Mutational analysis of a minibinder for a sea cucumber ADF-H domain protein

The target was an ADF-H domain-containing protein from Stichopus japonicus.

Target sequence: MGPMPVSGISVTDDLIEAYNAMKKGKKTHYIKYAIENEALIIKETKTIDDEFDIKTDIPGIFDTEECCYVVLDLKWGSDSSGNKQKLVFISWAPDNAKVKAKMLHSSSDELLKSKLEGLGAKVQANDASEVTYEAVLEAAKQYMTSK

Starting binder sequence: QSEEEREEREELRRFFRRFFRFFFRDLVSEELTEELIDILVDFTVEHGLSRSEIIDLLVFIYELFKEFGGSLSDREMIELVREKLREFLREFRR

A model of the two together, with the target as the first chain:
């Protein structure tokens, strides 16, 4: 149990349950969380039943005027190098978002991350160049989970 | 009780310091930051502000520094903040 009170925005069980199902199964490409009306919600879930090309479609998840959080099932590698996978948490706070939205996003970031156990990498991004497949892959490869 | 209030104040201080570090770094001097945090913590506890109201307060203070920080000294900005906190209650408290 964390010592910090959540006086305005909480991480409800359904948000954590969706993540845990994603972690346990191999059927979800990403979950997109957002704050709407000062409540943290699941804005979108993309599954293997949906069309999603991880090498081209990552930037399209992110709106340049709205904050969000995304947990992405990142996969890479080849037969020769071995196939690799990480669950990547992407915290998106674009410069063009309203300041109140950025403050709300910042206030909930650490709490949400603390409830999502087993993340393989955590990435902060503010513009489109940071959320290409190549940028996310590079950030995830350099991320060290020392605990 | 007073132990619970002391813990609440410590949590609020950490919360406000985080926001000042990320959003106010270029607007508020290091010397002024702790005095402002004291003022905002006292104000928050005195009026029982919710998390939503605290975010509105932070936006309100941010806008004051954006508008007046270039033309007023640090001491003058502190005085302005104290004066304008009464206006905040009237505008943002429901």
């Amino acid at each position: 149990m964390g010592p910090m009170p959540v006086s305005g925005i909480s991480v409800t069980d359904d948000l954590i349950e969706a993540y845990n199902a994603m972690k346990k199964g191999k059927k979800t490409h990403y979950i997109k969380y957002a704050i709407e009306n000062e409540a943290l919600i699941i804005k979108e879930t993309k599954t293997i039943d949906d069309e999603f090309d991880i090498k081209t479609d990552i930037p399209g998840i992110f709106d340049t005027e709205e904050c969000c959080y995304v947990v992405l099932d990142l996969k890479w590698g080849s037969d020769s190098s071995g196939n690799k996978q990480k669950l990547v948490f992407i915290s998106w706070a674009p410069d063009n978002a309203k300041v109140k939205a950025k403050m709300l996003h910042s206030s909930s970031d650490e709490l949400l991350k603390s409830k999502l156990e087993g993340l393989g990498a955590k990435v902060q991004a503010n513009d489109a160049s940071e959320v290409t497949y190549e940028a996310v892959l590079e950030a995830a490869k350099q991320y060290m989970t020392s605990k | 009780q007073s132990e619970e209030e002391r813990e609440e104040r410590e949590e609020l201080r950490r919360f406000f310091r985080r926001f000042f570090r990320f959003f106010f770094r270029d607007l508020v001097s290091e010397e002024l930051t702790e005095e402002l945090i004291d003022i905002l913590v006292d104000f928050t506890v005195e009026h029982g502000l919710s998390r939503s109201e605290i975010i509105d307060l932070l936006v309100f203070i941010y806008e004051l520094f954006k508008e007046f920080g270039g033309s007023l000294s640090d001491r003058e900005m502190i005085e302005l903040v104290r004066e304008k906190l009464r206006e905040f209650l009237r505008e943002f408290r429901r």

All structures and effects described here came from computational prediction, not measurement, and real binding may differ.

The first variant, R51F, was predicted to bind much better than the starting design. In helix 3 of the binder, R51 had rested against S7 and G8 in the target's N-terminal loop. F51 kept these neighbors and also reached P5, V6, L104 and S107, spanning the loop and a target helix. An aromatic ring probably suited this uncharged, partly hydrophobic surface better than a flexible, charged arginine. The variant became the reference, the best design so far and the basis for further mutations.

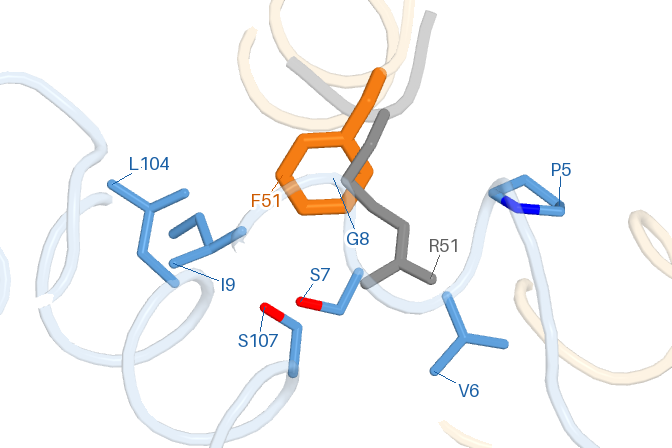
R51F beside target residues P5 to I9, L104 and S107, with the old side chain in gray, the new one in orange and the target's residues in blue. Here and below, any dashes link polar atoms that lie close in one sampled model; some don't hold up in repeat predictions, and the text doesn't count them.

Engineered into the reference, F23Y/S52K greatly loosened predicted binding. In binder helix 1, Y23 retained the contacts of F23 with target K102, M103 and S106 and added a hydrogen bond to the K102 backbone. In helix 3, S52 had formed a hydrogen bond to target E38, whereas K52 merely lay against it, forming no salt bridge despite the opposite charges. Either mutation might have placed a polar group where it was costly to bury, but their effects could not be separated. Both were discarded.

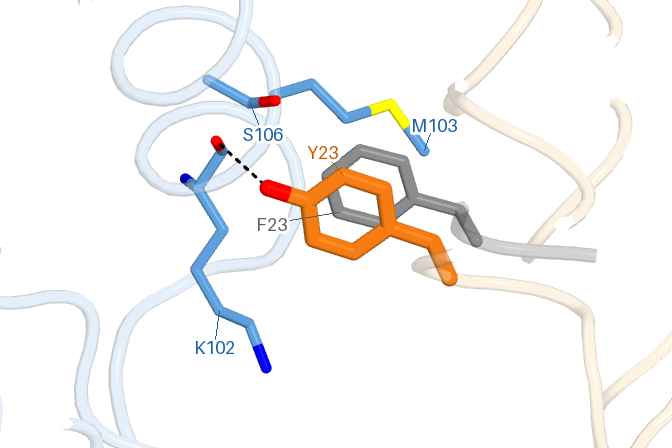
F23Y with target residues K102, M103 and S106.

Set against the reference, the D56N variant was expected to bind about equally well. D56, in binder helix 3, had formed a salt bridge with target K100, and the neutral amide of N56 made a hydrogen bond to the same lysine. A polar partner thus seemed sufficient, even without a charge. With nothing gained, D56 was retained.

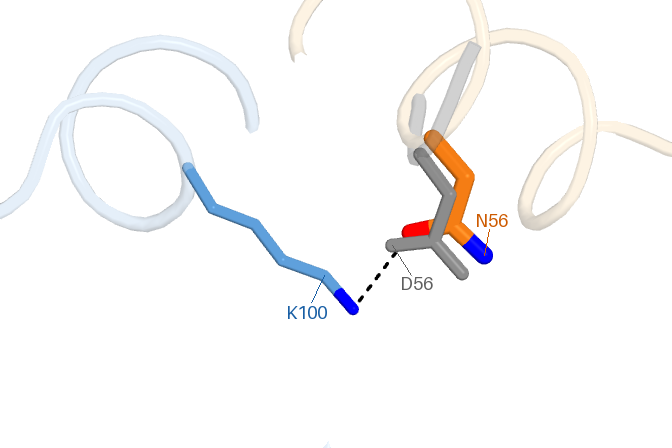
D56N with target residue K100.

In the F23L variant, the modelled interaction with the target was weakened. The smaller leucine still touched target K102 and M103 but no longer reached S106. New contacts elsewhere, from binder F15 to target S107 and binder I55 to target M103, did not compensate. The broad phenylalanine ring probably covered this face of the target helix more fully, and it was kept.

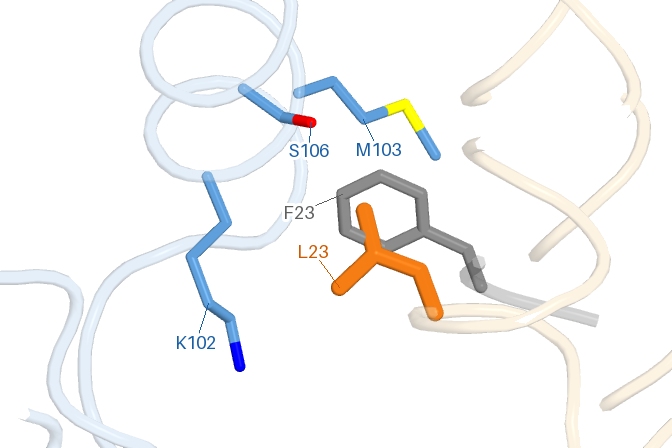
F23L with target residues K102, M103 and S106.

For R14Y/F24K, both in binder helix 1, the verdict was likely worse binding. R14 had made no persistent contact, and Y14 gained a hydrogen bond to target E110. However, F24 had lain against target M103, and K24 made no lasting contact. Binder F15 gained target S107, while binder F23 lost S106 and binder S52 lost its hydrogen bond to E38. Removing hydrophobic cover from M103 was a plausible cause, although neither mutation was tested alone. The pair was dropped.

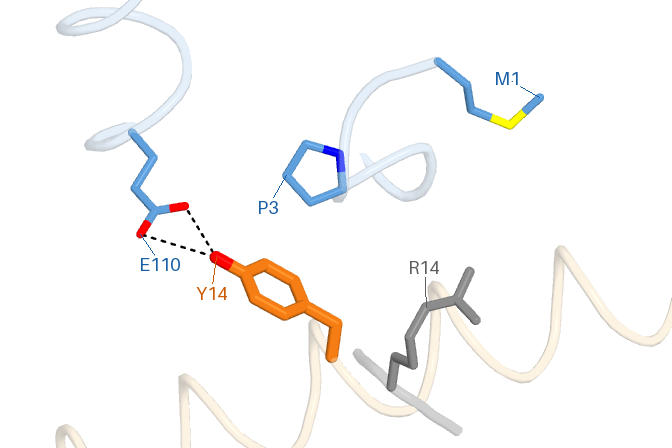
R14Y with target residues M1, P3 and E110.

Introducing F15H/E63D left predicted binding essentially unchanged. In binder helix 1, F15 had touched target P5 and V6, and H15 kept only V6. In helix 3, E63 had just grazed target V99, and the shorter D63 had no stable contact. Binder I55 also picked up target M103. The lost contacts appeared to matter little, unless opposing effects cancelled, and the reference stood.

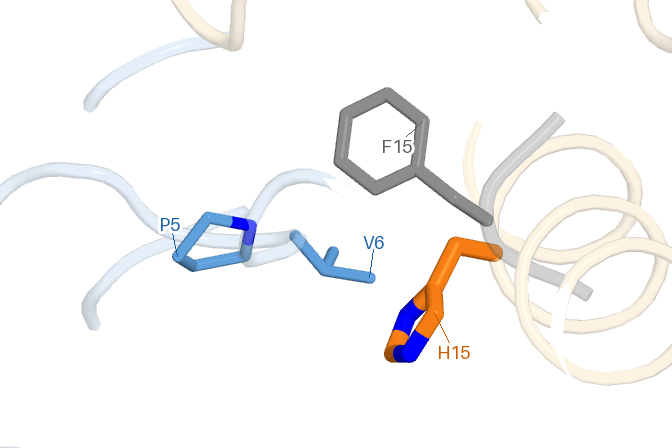
F15H with target residues P5 and V6.

Compared with the reference, the I55Q variant was predicted to bind far more weakly. I55, in binder helix 3, had nestled against target K100 and L104. With glutamine there, the complex could not be modelled reliably, so no new contacts could be assigned. A polar amide was presumably a poor match for a site formed by a leucine and the hydrocarbon stem of a lysine. I55 was kept.

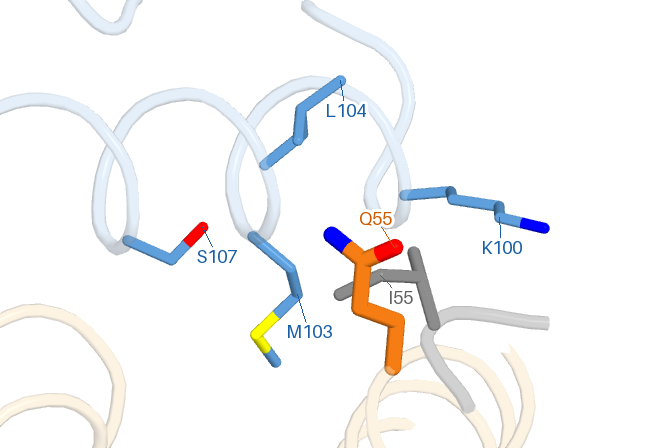
I55Q with target residues K100, M103, L104 and S107.

In the V59I variant, the computed interaction was severely weakened. V59, one helical turn beyond binder I55, had contacted target V99 and K100. Isoleucine is only a methylene group larger, yet the variant yielded no trustworthy binding arrangement. The helices may have approached too closely here to admit extra bulk, although no contacts were available to confirm this. The mutation was rejected.

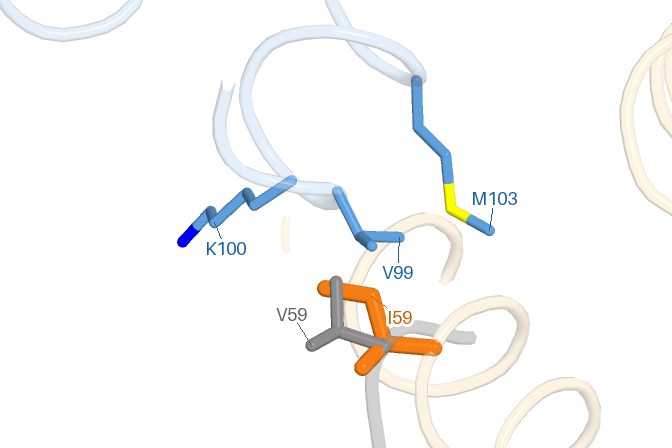
V59I with target residues V99, K100 and M103.

The result for S52F was likely better binding. Binder S52 had offered a hydrogen bond to target E38. F52 gave this up but lay against G8, I9, E38 and L104, and binder I55 gained contact with target M103. The ring apparently extended the hydrophobic patch begun by the neighboring F51, burying surface that was worth more than the hydrogen bond. This variant became the reference.

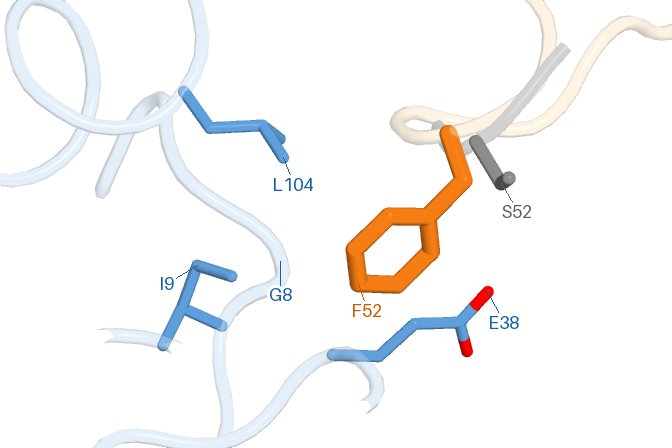
S52F with target residues G8, I9, E38 and L104.

Added to this new reference, F19L/F22K tightened predicted binding. In binder helix 1, F19 had touched target M103 and S107. L19 kept only M103, while binder F15 took up contact with S107. F22 had only brushed target S106, whereas K22 lay against it and formed a hydrogen bond. Lysine may have suited this polar spot while leucine preserved the cover over M103, but the gain could be credited only to the pair. Both mutations were carried forward in the reference.

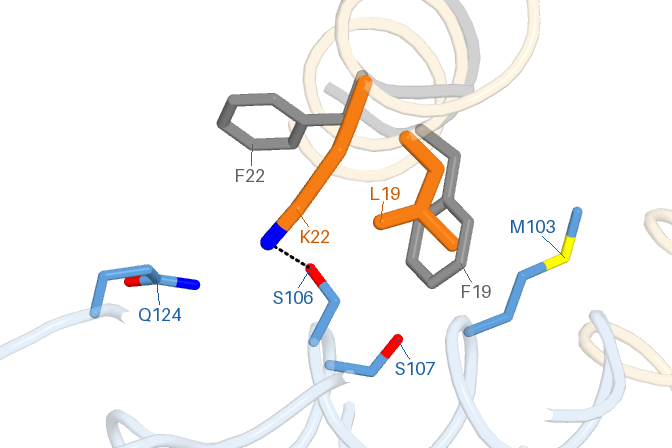
F19L/F22K with target residues M103, S106, S107 and Q124.

The V59A variant and the reference were expected to bind about the same. Binder A59 remained against target K100 but lost the valine's contact with V99. Together with V59I, this suggested that the position had an upper size limit and did not need to be filled completely. V59 stayed in place.

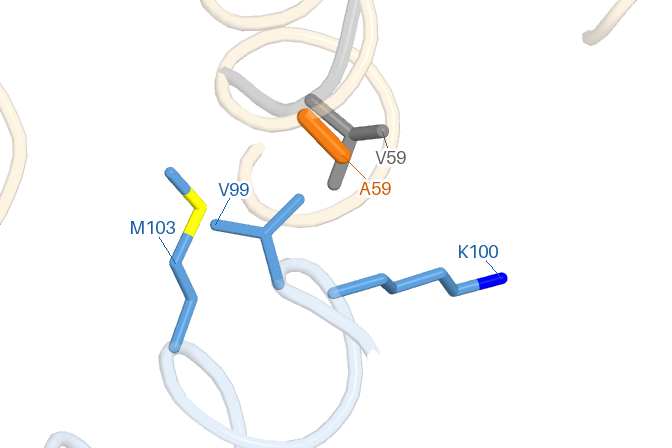
V59A with target residues V99, K100 and M103.

In the L58Y variant, the predicted interaction was greatly weakened. Like L58 in binder helix 3, Y58 touched target M103, but binder F24 lost M103 and binder V59 lost target V99. A new contact between binder E11 and target V6 was no remedy. The large phenolic side chain probably crowded its neighbors away from the target, and the mutation was discarded.

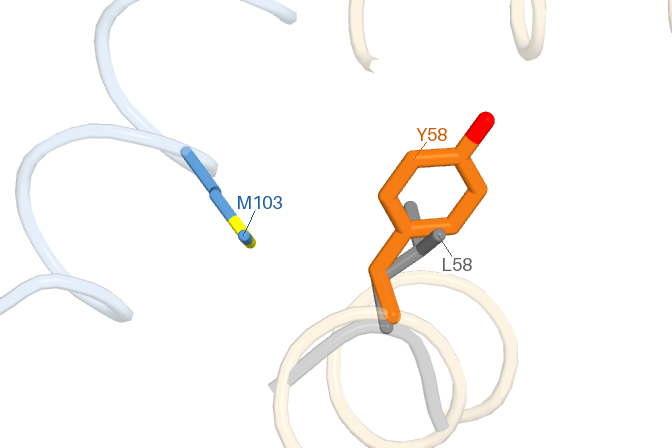
L58Y with target residue M103.

At the same position, L58R pointed to much worse predicted binding. R58 touched target M103 and added a hydrogen bond to S107, and binder I55 gained target K100. Yet binder F23, F24 and F52 lost their contacts with target S106, M103 and G8, respectively. As with tyrosine, a long side chain seemed to disturb the surrounding packing, here with the likely added cost of burying a charge. L58 was retained.

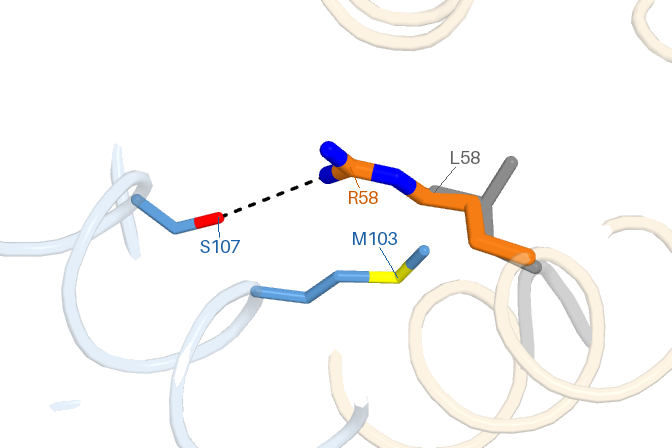
L58R with target residues M103 and S107.

Placed in the reference, F51E loosened modelled binding. Binder F51 had covered target V6, S7, G8, L104 and S107. E51 touched G8 and formed a hydrogen bond to S107, but gave up the rest. Both charged residues examined here, arginine and glutamate, fared worse than phenylalanine, suggesting that the site rewarded nonpolar coverage. F51 was kept.

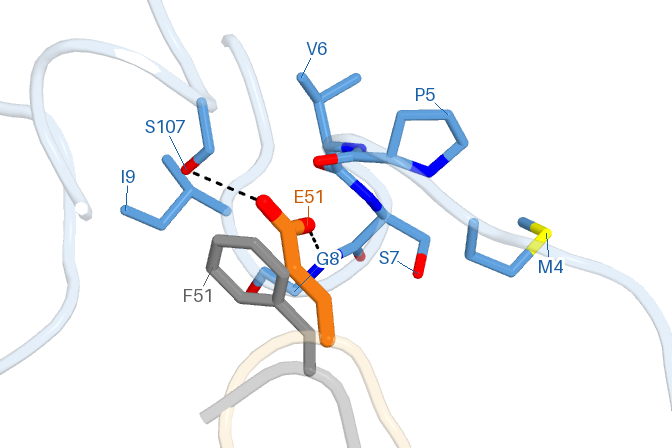
F51E with target residues M4 to I9 and S107.

Relative to the reference, the L58H/V59A variant was predicted to bind about as well. Binder H58 maintained the leucine's contact with target M103, and A59 again touched K100 without V99. Since V59A alone had been neutral, histidine appeared to be tolerated, perhaps because it is more compact than tyrosine or arginine. Room freed by the alanine might also have helped, as L58H was not tested alone. The reference was unchanged.

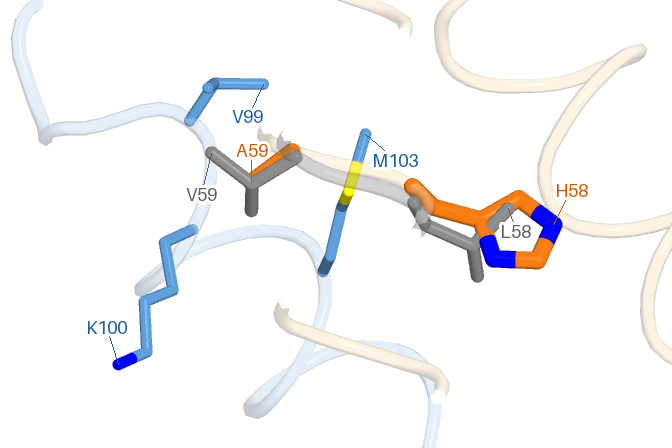
L58H/V59A with target residues V99, K100 and M103.

The best design overall therefore carried F19L/F22K/R51F/S52F. Its interface was modelled with confidence, and it was predicted to bind far better than the starting design.

Final binder sequence: QSEEEREEREELRRFFRRLFRKFFRDLVSEELTEELIDILVDFTVEHGLSFFEIIDLLVFIYELFKEFGGSLSDREMIELVREKLREFLREFRR

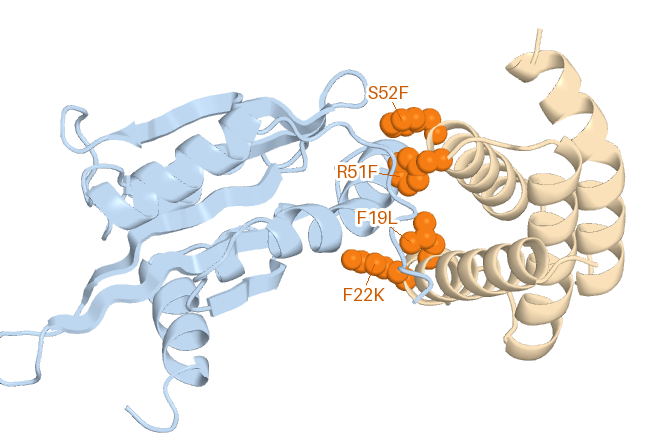
The whole final complex, with the target in pale blue, the binder in pale orange and the side chains that differ from the start as orange spheres.

Taken together, the predictions favored hydrophobic coverage of the target helix from V99 to S107 and of the adjacent N-terminal loop. Phenylalanines at binder positions 51 and 52 bridged that loop and target L104, with a nonpolar I55 alongside. Target M103 was enclosed by binder L19, F23, F24, I55, L58 and Y62, with phenylalanine preferred to leucine at 23 and a side chain of moderate size at 58. Binder position 59 called for valine or something smaller. Polar residues fitted around this core: aspartate or asparagine at 56 facing target K100, and K22, introduced together with L19, facing target S106.

The predictions disfavored charge at binder position 51, a polar amide at 55, long or bulky side chains at 58 and added bulk at 59. They also argued against accepting a new hydrogen bond at the expense of hydrophobic packing.